Client: A tryptophan, with two more for company, marks this site on an SH3 domain-containing protein from Saccharospirillum.

The target sequence is: MTQCRVLSVHHSHYPNPIRFRQGEPLQLGRRDDEYPGWVWTTTPDGNQGWAPLALMRVEADGVQAQATENYTAWELTTEVGERLTLQRELNEWGWVVRASGEAGWVPLATLEKVAGL

The starting nanobody is: EVQLVESGGGLVQAGDSLRLSCTASGRTSSIKTVAWFRQAPGKEREFVSVILLSDGITSYADSVRGRFSISADSAKNTVYLQMNSLKPEDTAVYYCAVSSSELLGYVGLLSFYKHWGQGTQVTVSS

A model of the two together, with the target as the first chain:
Amino acid sequence: MTQCRVLSVHHSHYPNPIRFRQGEPLQLGRRDDEYPGWVWTTTPDGNQGWAPLALMRVEADGVQAQATENYTAWELTTEVGERLTLQRELNEWGWVVRASGEAGWVPLATLEKVAGL
Amino acid sequence: EVQLVESGGGLVQAGDSLRLSCTASGRTSSIKTVAWFRQAPGKEREFVSVILLSDGITSYADSVRGRFSISADSAKNTVYLQMNSLKPEDTAVYYCAVSSSELLGYVGLLSFYKHWGQGTQVTVSS
């Protein structure tokens, strides 16, 4: 776990982010042209969004997959200078936690890792 | 090569409306996301609004939500920013920018956009 300071604000733009549980069947659509680690994904309840291929076992047909762990695309809206605890990095995003316990994804490019606590 | 030309800026009074246009030319078939940024004197360039061309999803910075509206006319390769209820703090150079990616989580990052216009000045007098 790493302490970070927010260099530039991140705004959450997705009102209903995709989420899935380990073992859940997923239907895959298109890959992103610039960020190929992301795939358009549909969960069995019809929830849709971009999700990381690294968290999926893709079947031979390339359009079905199984989730290998739990995931939520929930993003955290931040403020410049805010201190956050970075717990995980995935596809140039960081899962960060506030002192309040609120957590979510932000682009790593918006963060500066800081020494200490 | 993609080229972007902004137009529609000017000097207006607080409370006025203004419509900016961003027209793309060149290799436009790769454009998936179009955004407006602005830069006020002495400040960093900041996100204003974005539209995904494939499905028309839009998003706005909190400071402009409810006052600004982004739209696209794909037949004209043009994206518009309708700016209503303008305030002096909206004074800035407005830039359009484009990306070949659809990932909304990245739209606030300057590095997400590979092509930028030269900008159009909007000045709102009090």

How do they meet?

Consultant: Mostly through the binder's CDR3, which lies against target Trp38, Trp50, Trp93 and Tyr35, with charged residues nearby. Numbering is sequential along each chain and follows no antibody scheme. All structures and outcomes here come from computation, not from experiment.

Client: I'm curious whether the first step, S101T with L103D in CDR3, leaves the target bound more firmly.

Consultant: No, far less firmly, by prediction. Binder Ser101 hydrogen-bonds to target Asp32 and rests against Glu34 and Tyr35, while binder Leu103 nestles among target Asp32, Tyr35, Trp38 and Trp50. The variant cannot be placed reliably. A carboxylate probably suits that aromatic, acid-edged pocket poorly, but the step doesn't separate the mutations.

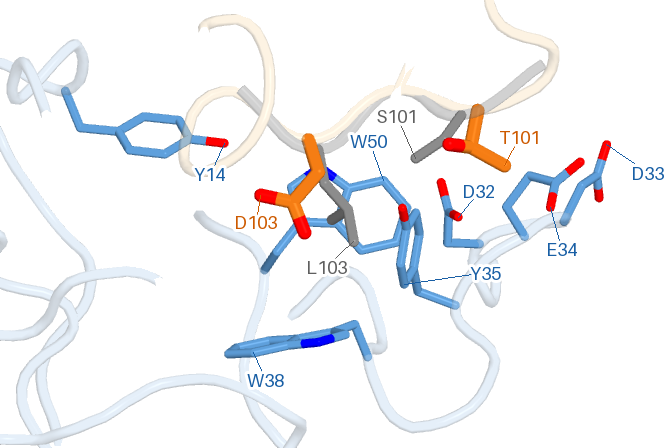
L103D and S101T laid onto the earlier pose near target Asp32, Tyr35, Trp38 and Trp50, with old side chains gray, new ones orange and target residues blue. These views use one predicted model apiece and draw its polar contacts as dashes; a bond that most other predictions lack is treated as absent in the text.

Client: Does the Y106S variant outperform the starting design?

Consultant: No, it is predicted to underperform badly. Binder Tyr106 lies against target Tyr35 and Trp93, and hydrogen-bonds to Trp38, Trp93 and the Asn91 backbone. Serine only grazes Trp93, apparently too short to fill the space. The start remains the working design.

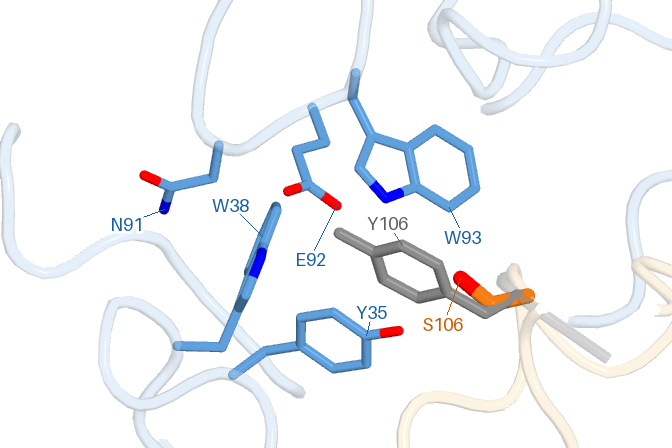
Y106S beside target Tyr35, Trp38, Asn91 and Trp93.

Client: True or false: G105Q weakens binding.

Consultant: False, predicted binding strengthens, and G105Q joins the working design. The binder's glycine hardly reaches the target, whereas glutamine hydrogen-bonds to target Tyr14 and leans on both Tyr14 and Trp93. Binder Tyr106 also settles against target Trp38. Filling the gap seems to outweigh a lost salt bridge between binder Lys32 and target Asp33.

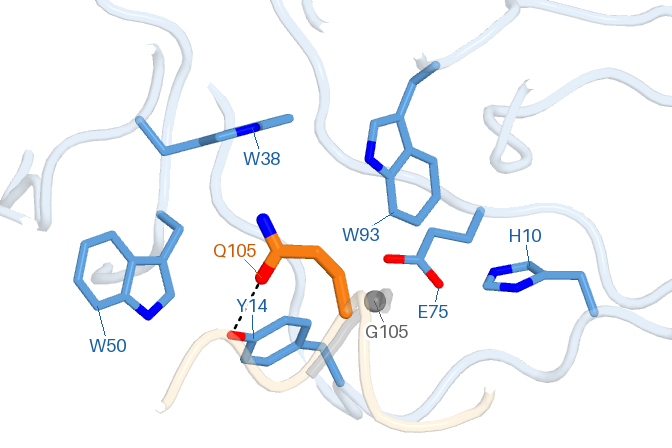
G105Q with target Tyr14, Trp38 and Trp93.

Client: Would Y106P hold the target more firmly than the new working design does?

Consultant: No, the expected hold is far weaker. No dependable placement emerges for this variant. Proline cannot supply tyrosine's broad contact with target Tyr35, Trp38 and Trp93, and its constrained backbone may also distort the loop.

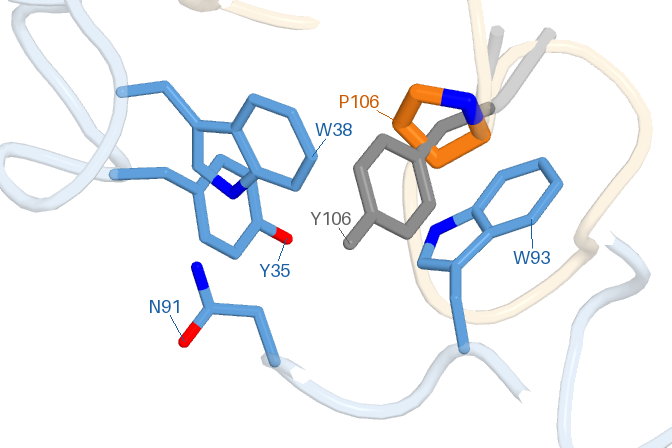
Y106P near target Tyr35, Trp38 and Trp93.

Client: Does Y106E outperform the working design?

Consultant: No, it underperforms in the predictions. Glutamate still touches target Tyr35 and Trp93 and hydrogen-bonds to Trp93, but loses Trp38 and the Asn91 backbone. A flexible, charged chain seems only a partial substitute for a ring.

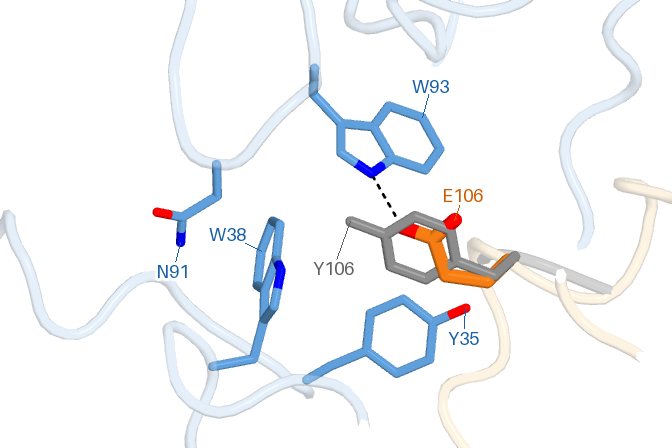
Y106E among target Tyr35, Trp38, Asn91 and Trp93.

Client: True or false: L104I with Y106F makes a weaker binder.

Consultant: False, it is computed to be stronger, and both mutations carry forward. Binder Ile104 keeps leucine's contact with target His13 and Tyr14, although the hydrogen bonds to Tyr14 from its backbone and from binder Gln105 disappear. Binder Phe106 stays against target Tyr35, Trp38 and Trp93 without tyrosine's hydrogen bonds. These contacts don't explain the gain, and this step alone credits neither mutation.

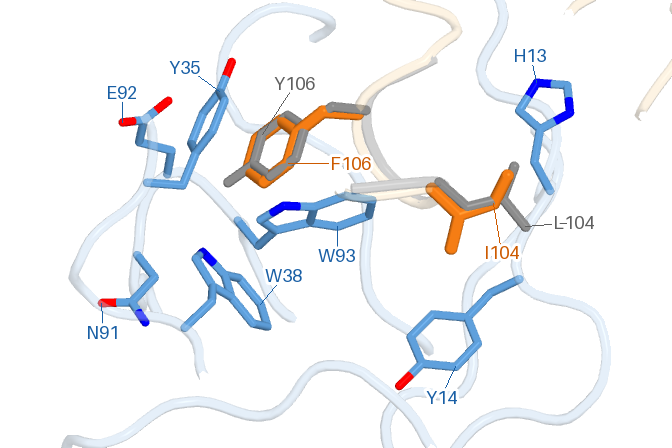
L104I and Y106F with target His13, Tyr14, Tyr35, Trp38 and Trp93.

Client: I'd appreciate your insight on V107I. Is the target bound more firmly?

Consultant: No, less firmly, as modelled. Either side chain at this CDR3 position touches target His13, but with isoleucine, binder Ser59 in CDR2 no longer fits against that histidine. The extra carbon may crowd a shared corner.

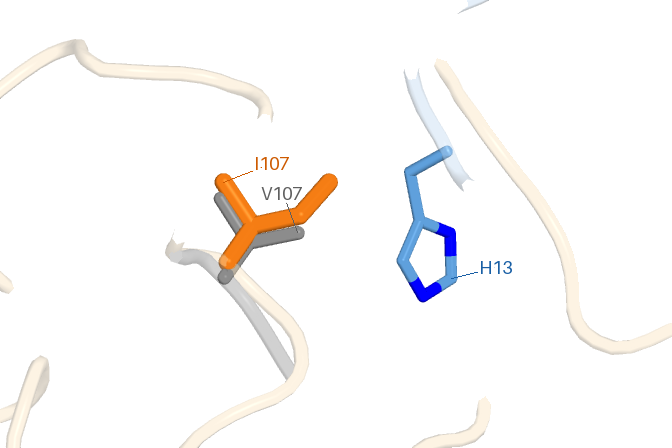
V107I next to target His13.

Client: Does L103H with Q105W beat the working design?

Consultant: No, its predicted binding falls far short. Histidine keeps leucine's aromatic partners but loses target Asp32. The new tryptophan retains glutamine's neighbours, adds target Trp38, Ala73 and Trp105, and hydrogen-bonds to Glu75. Broader contact is therefore no guarantee. Either a polar residue in leucine's pocket or the tryptophan's bulk could be responsible.

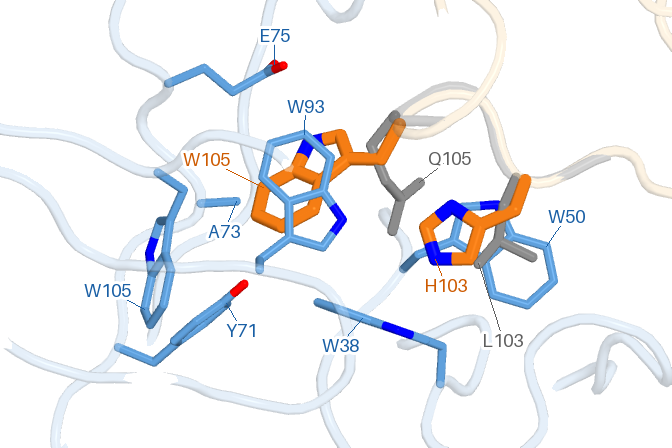
L103H and Q105W amid target Trp38, Trp50, Glu75 and Trp93.

Client: True or false: L103M with F112T loosens binding.

Consultant: True, it is predicted to weaken. Methionine meets the same target residues as leucine. Further along CDR3, threonine replaces phenylalanine's ring contact with target Tyr35 by a hydrogen bond. Losing the ring may be the cost, or methionine's flexibility may be, and new contacts from binder Gln105 to target Trp50 don't compensate.

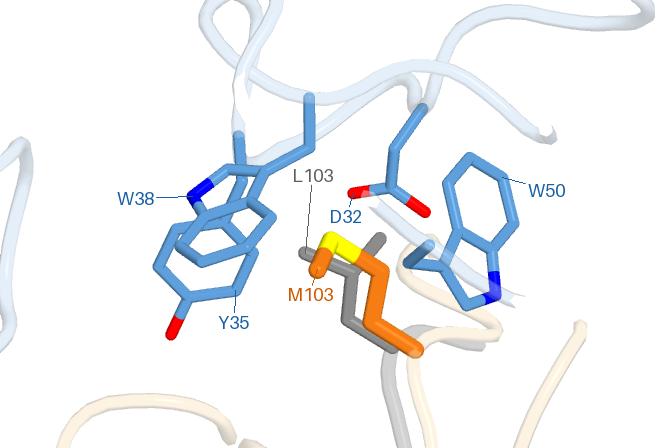
L103M among target Asp32, Tyr35, Trp38 and Trp50.

Client: I wonder whether restoring tyrosine, F106Y, gives a firmer hold.

Consultant: No, the computed hold is about as firm, so binder Phe106 stays. Tyrosine keeps the same aromatic neighbours and recovers hydrogen bonds to target Trp38, Trp93 and the Asn91 backbone. Those bonds may merely repay the cost of stripping water from the hydroxyl. The tie also points to L104I as the likelier source of the earlier paired gain.

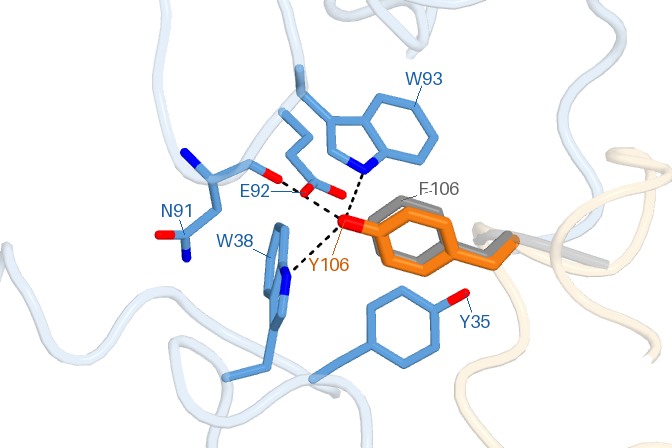
F106Y beside target Tyr35, Trp38, Asn91 and Trp93.

Client: Does F106P with L109I outperform the working design?

Consultant: No, it is expected to underperform severely. In the working design, binder Phe106 meets the target's aromatic cluster and binder Leu109 touches target Pro107, but the variant has no trustworthy bound arrangement. Proline's earlier result makes it the main suspect, leaving L109I's own effect unknown.

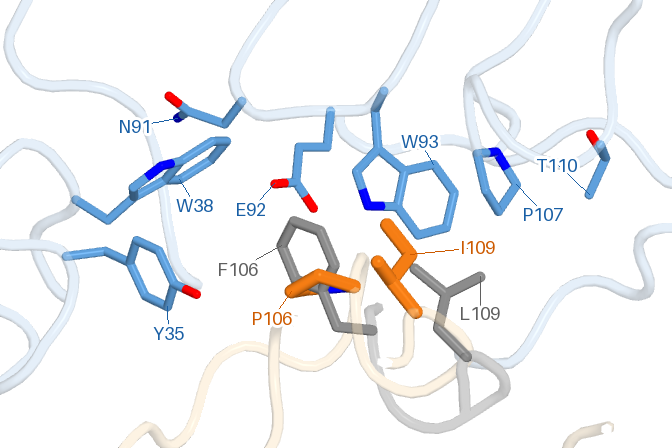
F106P and L109I near target Tyr35, Trp38, Trp93 and Pro107.

Client: True or false: L103I with I104L weakens the binder.

Consultant: True, modelled binding drops. Binder position 103 keeps target Asp32, Tyr35, Trp38 and Trp50, position 104 keeps His13 and Tyr14, and binder Gln105 even gains hydrogen bonds. The contacts don't account for the loss, though where each side chain branches may affect its fit.

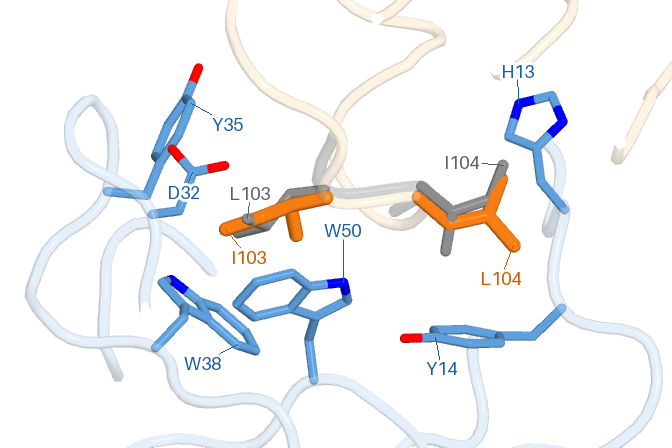
L103I and I104L with target His13, Tyr14, Tyr35, Trp38 and Trp50.

Client: Is the target held more firmly after E102Q with F106K?

Consultant: No, far less firmly, the predictions say. Binder Glu102 forms a salt bridge with target Arg30, which neutral glutamine gives up, leaving backbone hydrogen bonds to Asp32 and Trp50. Lysine pairs with target Glu92 and still touches Tyr35, but abandons Trp38 and Trp93. Both losses plausibly contribute.

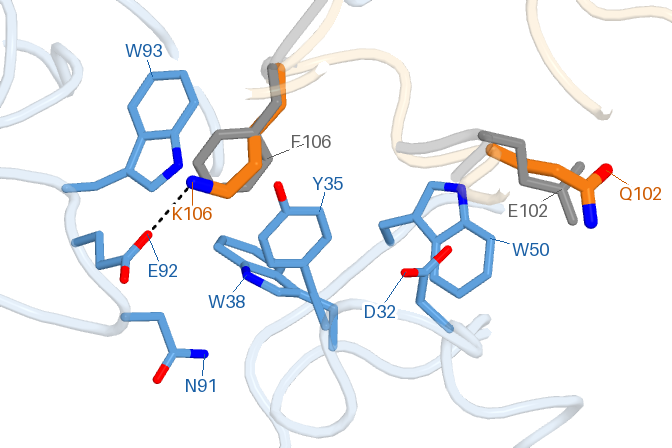
E102Q and F106K amid target Asp32, Tyr35, Trp50, Glu92 and Trp93.

Client: Does F112Y bind better than the working design?

Consultant: No, they are predicted to perform alike, and binder Phe112 stays. Either ring rests on target Tyr35, and the added hydroxyl finds no partner on the target.

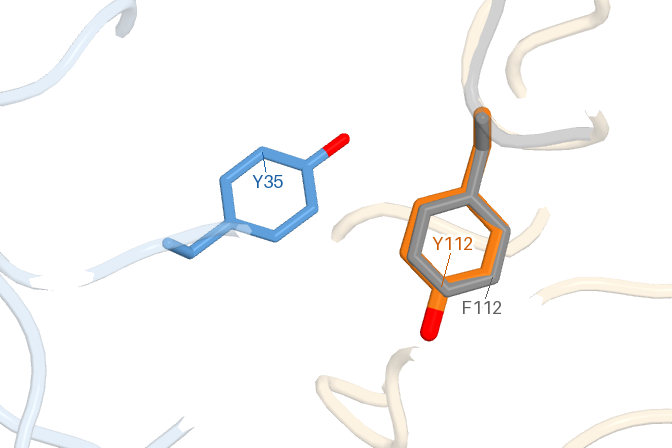
F112Y against target Tyr35.

Client: True or false: S101T alone weakens binding.

Consultant: True, computed binding is weaker. Threonine keeps serine's hydrogen bond to target Asp32 and contact with Tyr35, but loses Glu34. Binder Ser100 also loses its hydrogen bond to target Glu34, and binder Glu102 its backbone bond to Asp32. The added methyl probably nudges this closely fitted stretch out of place.

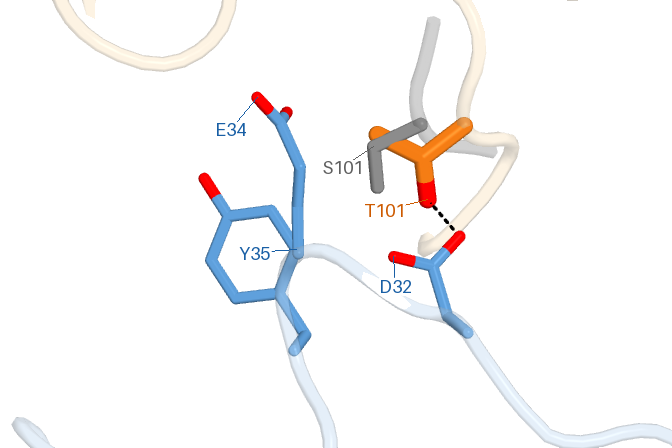
S101T beside target Asp32, Glu34 and Tyr35.

Client: I'm curious whether S59D, in CDR2, tightens the hold.

Consultant: No, predicted binding barely shifts, so serine stays. Aspartate preserves the hydrogen bond to target His13 while losing serine's close packing there, which suggests some tolerance at this position.

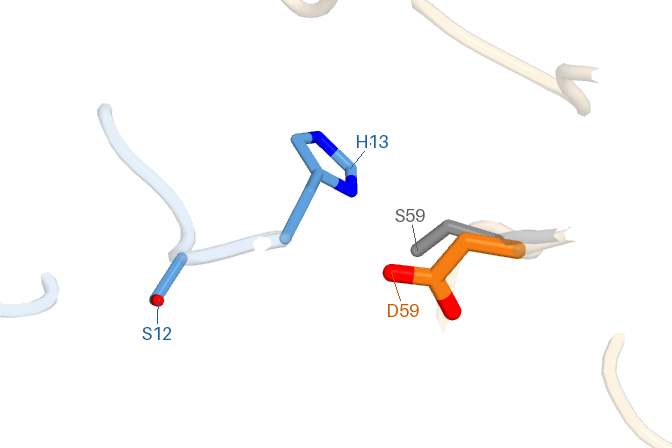
S59D near target Ser12 and His13.

Client: Which design comes out best overall?

Consultant: The one carrying G105Q, L104I and Y106F, which is predicted to bind far better than the start and has a confidently modelled interface.

Its sequence is: EVQLVESGGGLVQAGDSLRLSCTASGRTSSIKTVAWFRQAPGKEREFVSVILLSDGITSYADSVRGRFSISADSAKNTVYLQMNSLKPEDTAVYYCAVSSSELIQFVGLLSFYKHWGQGTQVTVSS

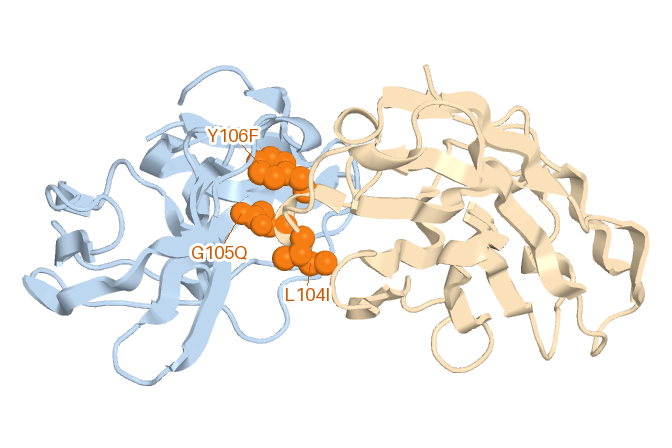
The whole final complex, with the target pale blue, the binder pale orange and side chains that differ from the start as orange spheres.

Client: What does this target want from a binder?

Consultant: The predictions favor a CDR3 that fits nonpolar side chains against the target's rings. Binder position 106 wants phenylalanine or tyrosine against target Tyr35, Trp38 and Trp93, with the hydroxyl optional. Leucine looks best at binder 103, though its replacements all come paired with other mutations. Isoleucine at 104 and glutamine at 105 cover target Tyr14, and either phenylalanine or tyrosine at 112 covers Tyr35.

Around that core, the favored design keeps binder Ser100 and Ser101 beside target Glu34 and Asp32, binder Glu102 opposite target Arg30, and binder Leu109 on target Pro107. Binder Val107, framework Phe47 and a small hydrogen-bonding residue at 59 surround target His13.

The predictions argue against proline, serine or charge at binder 106, extra bulk at 101 or 107 and, less certainly, polar residues at 103. Added hydrogen bonds or salt bridges do not reliably make up for lost fit against the aromatic surface.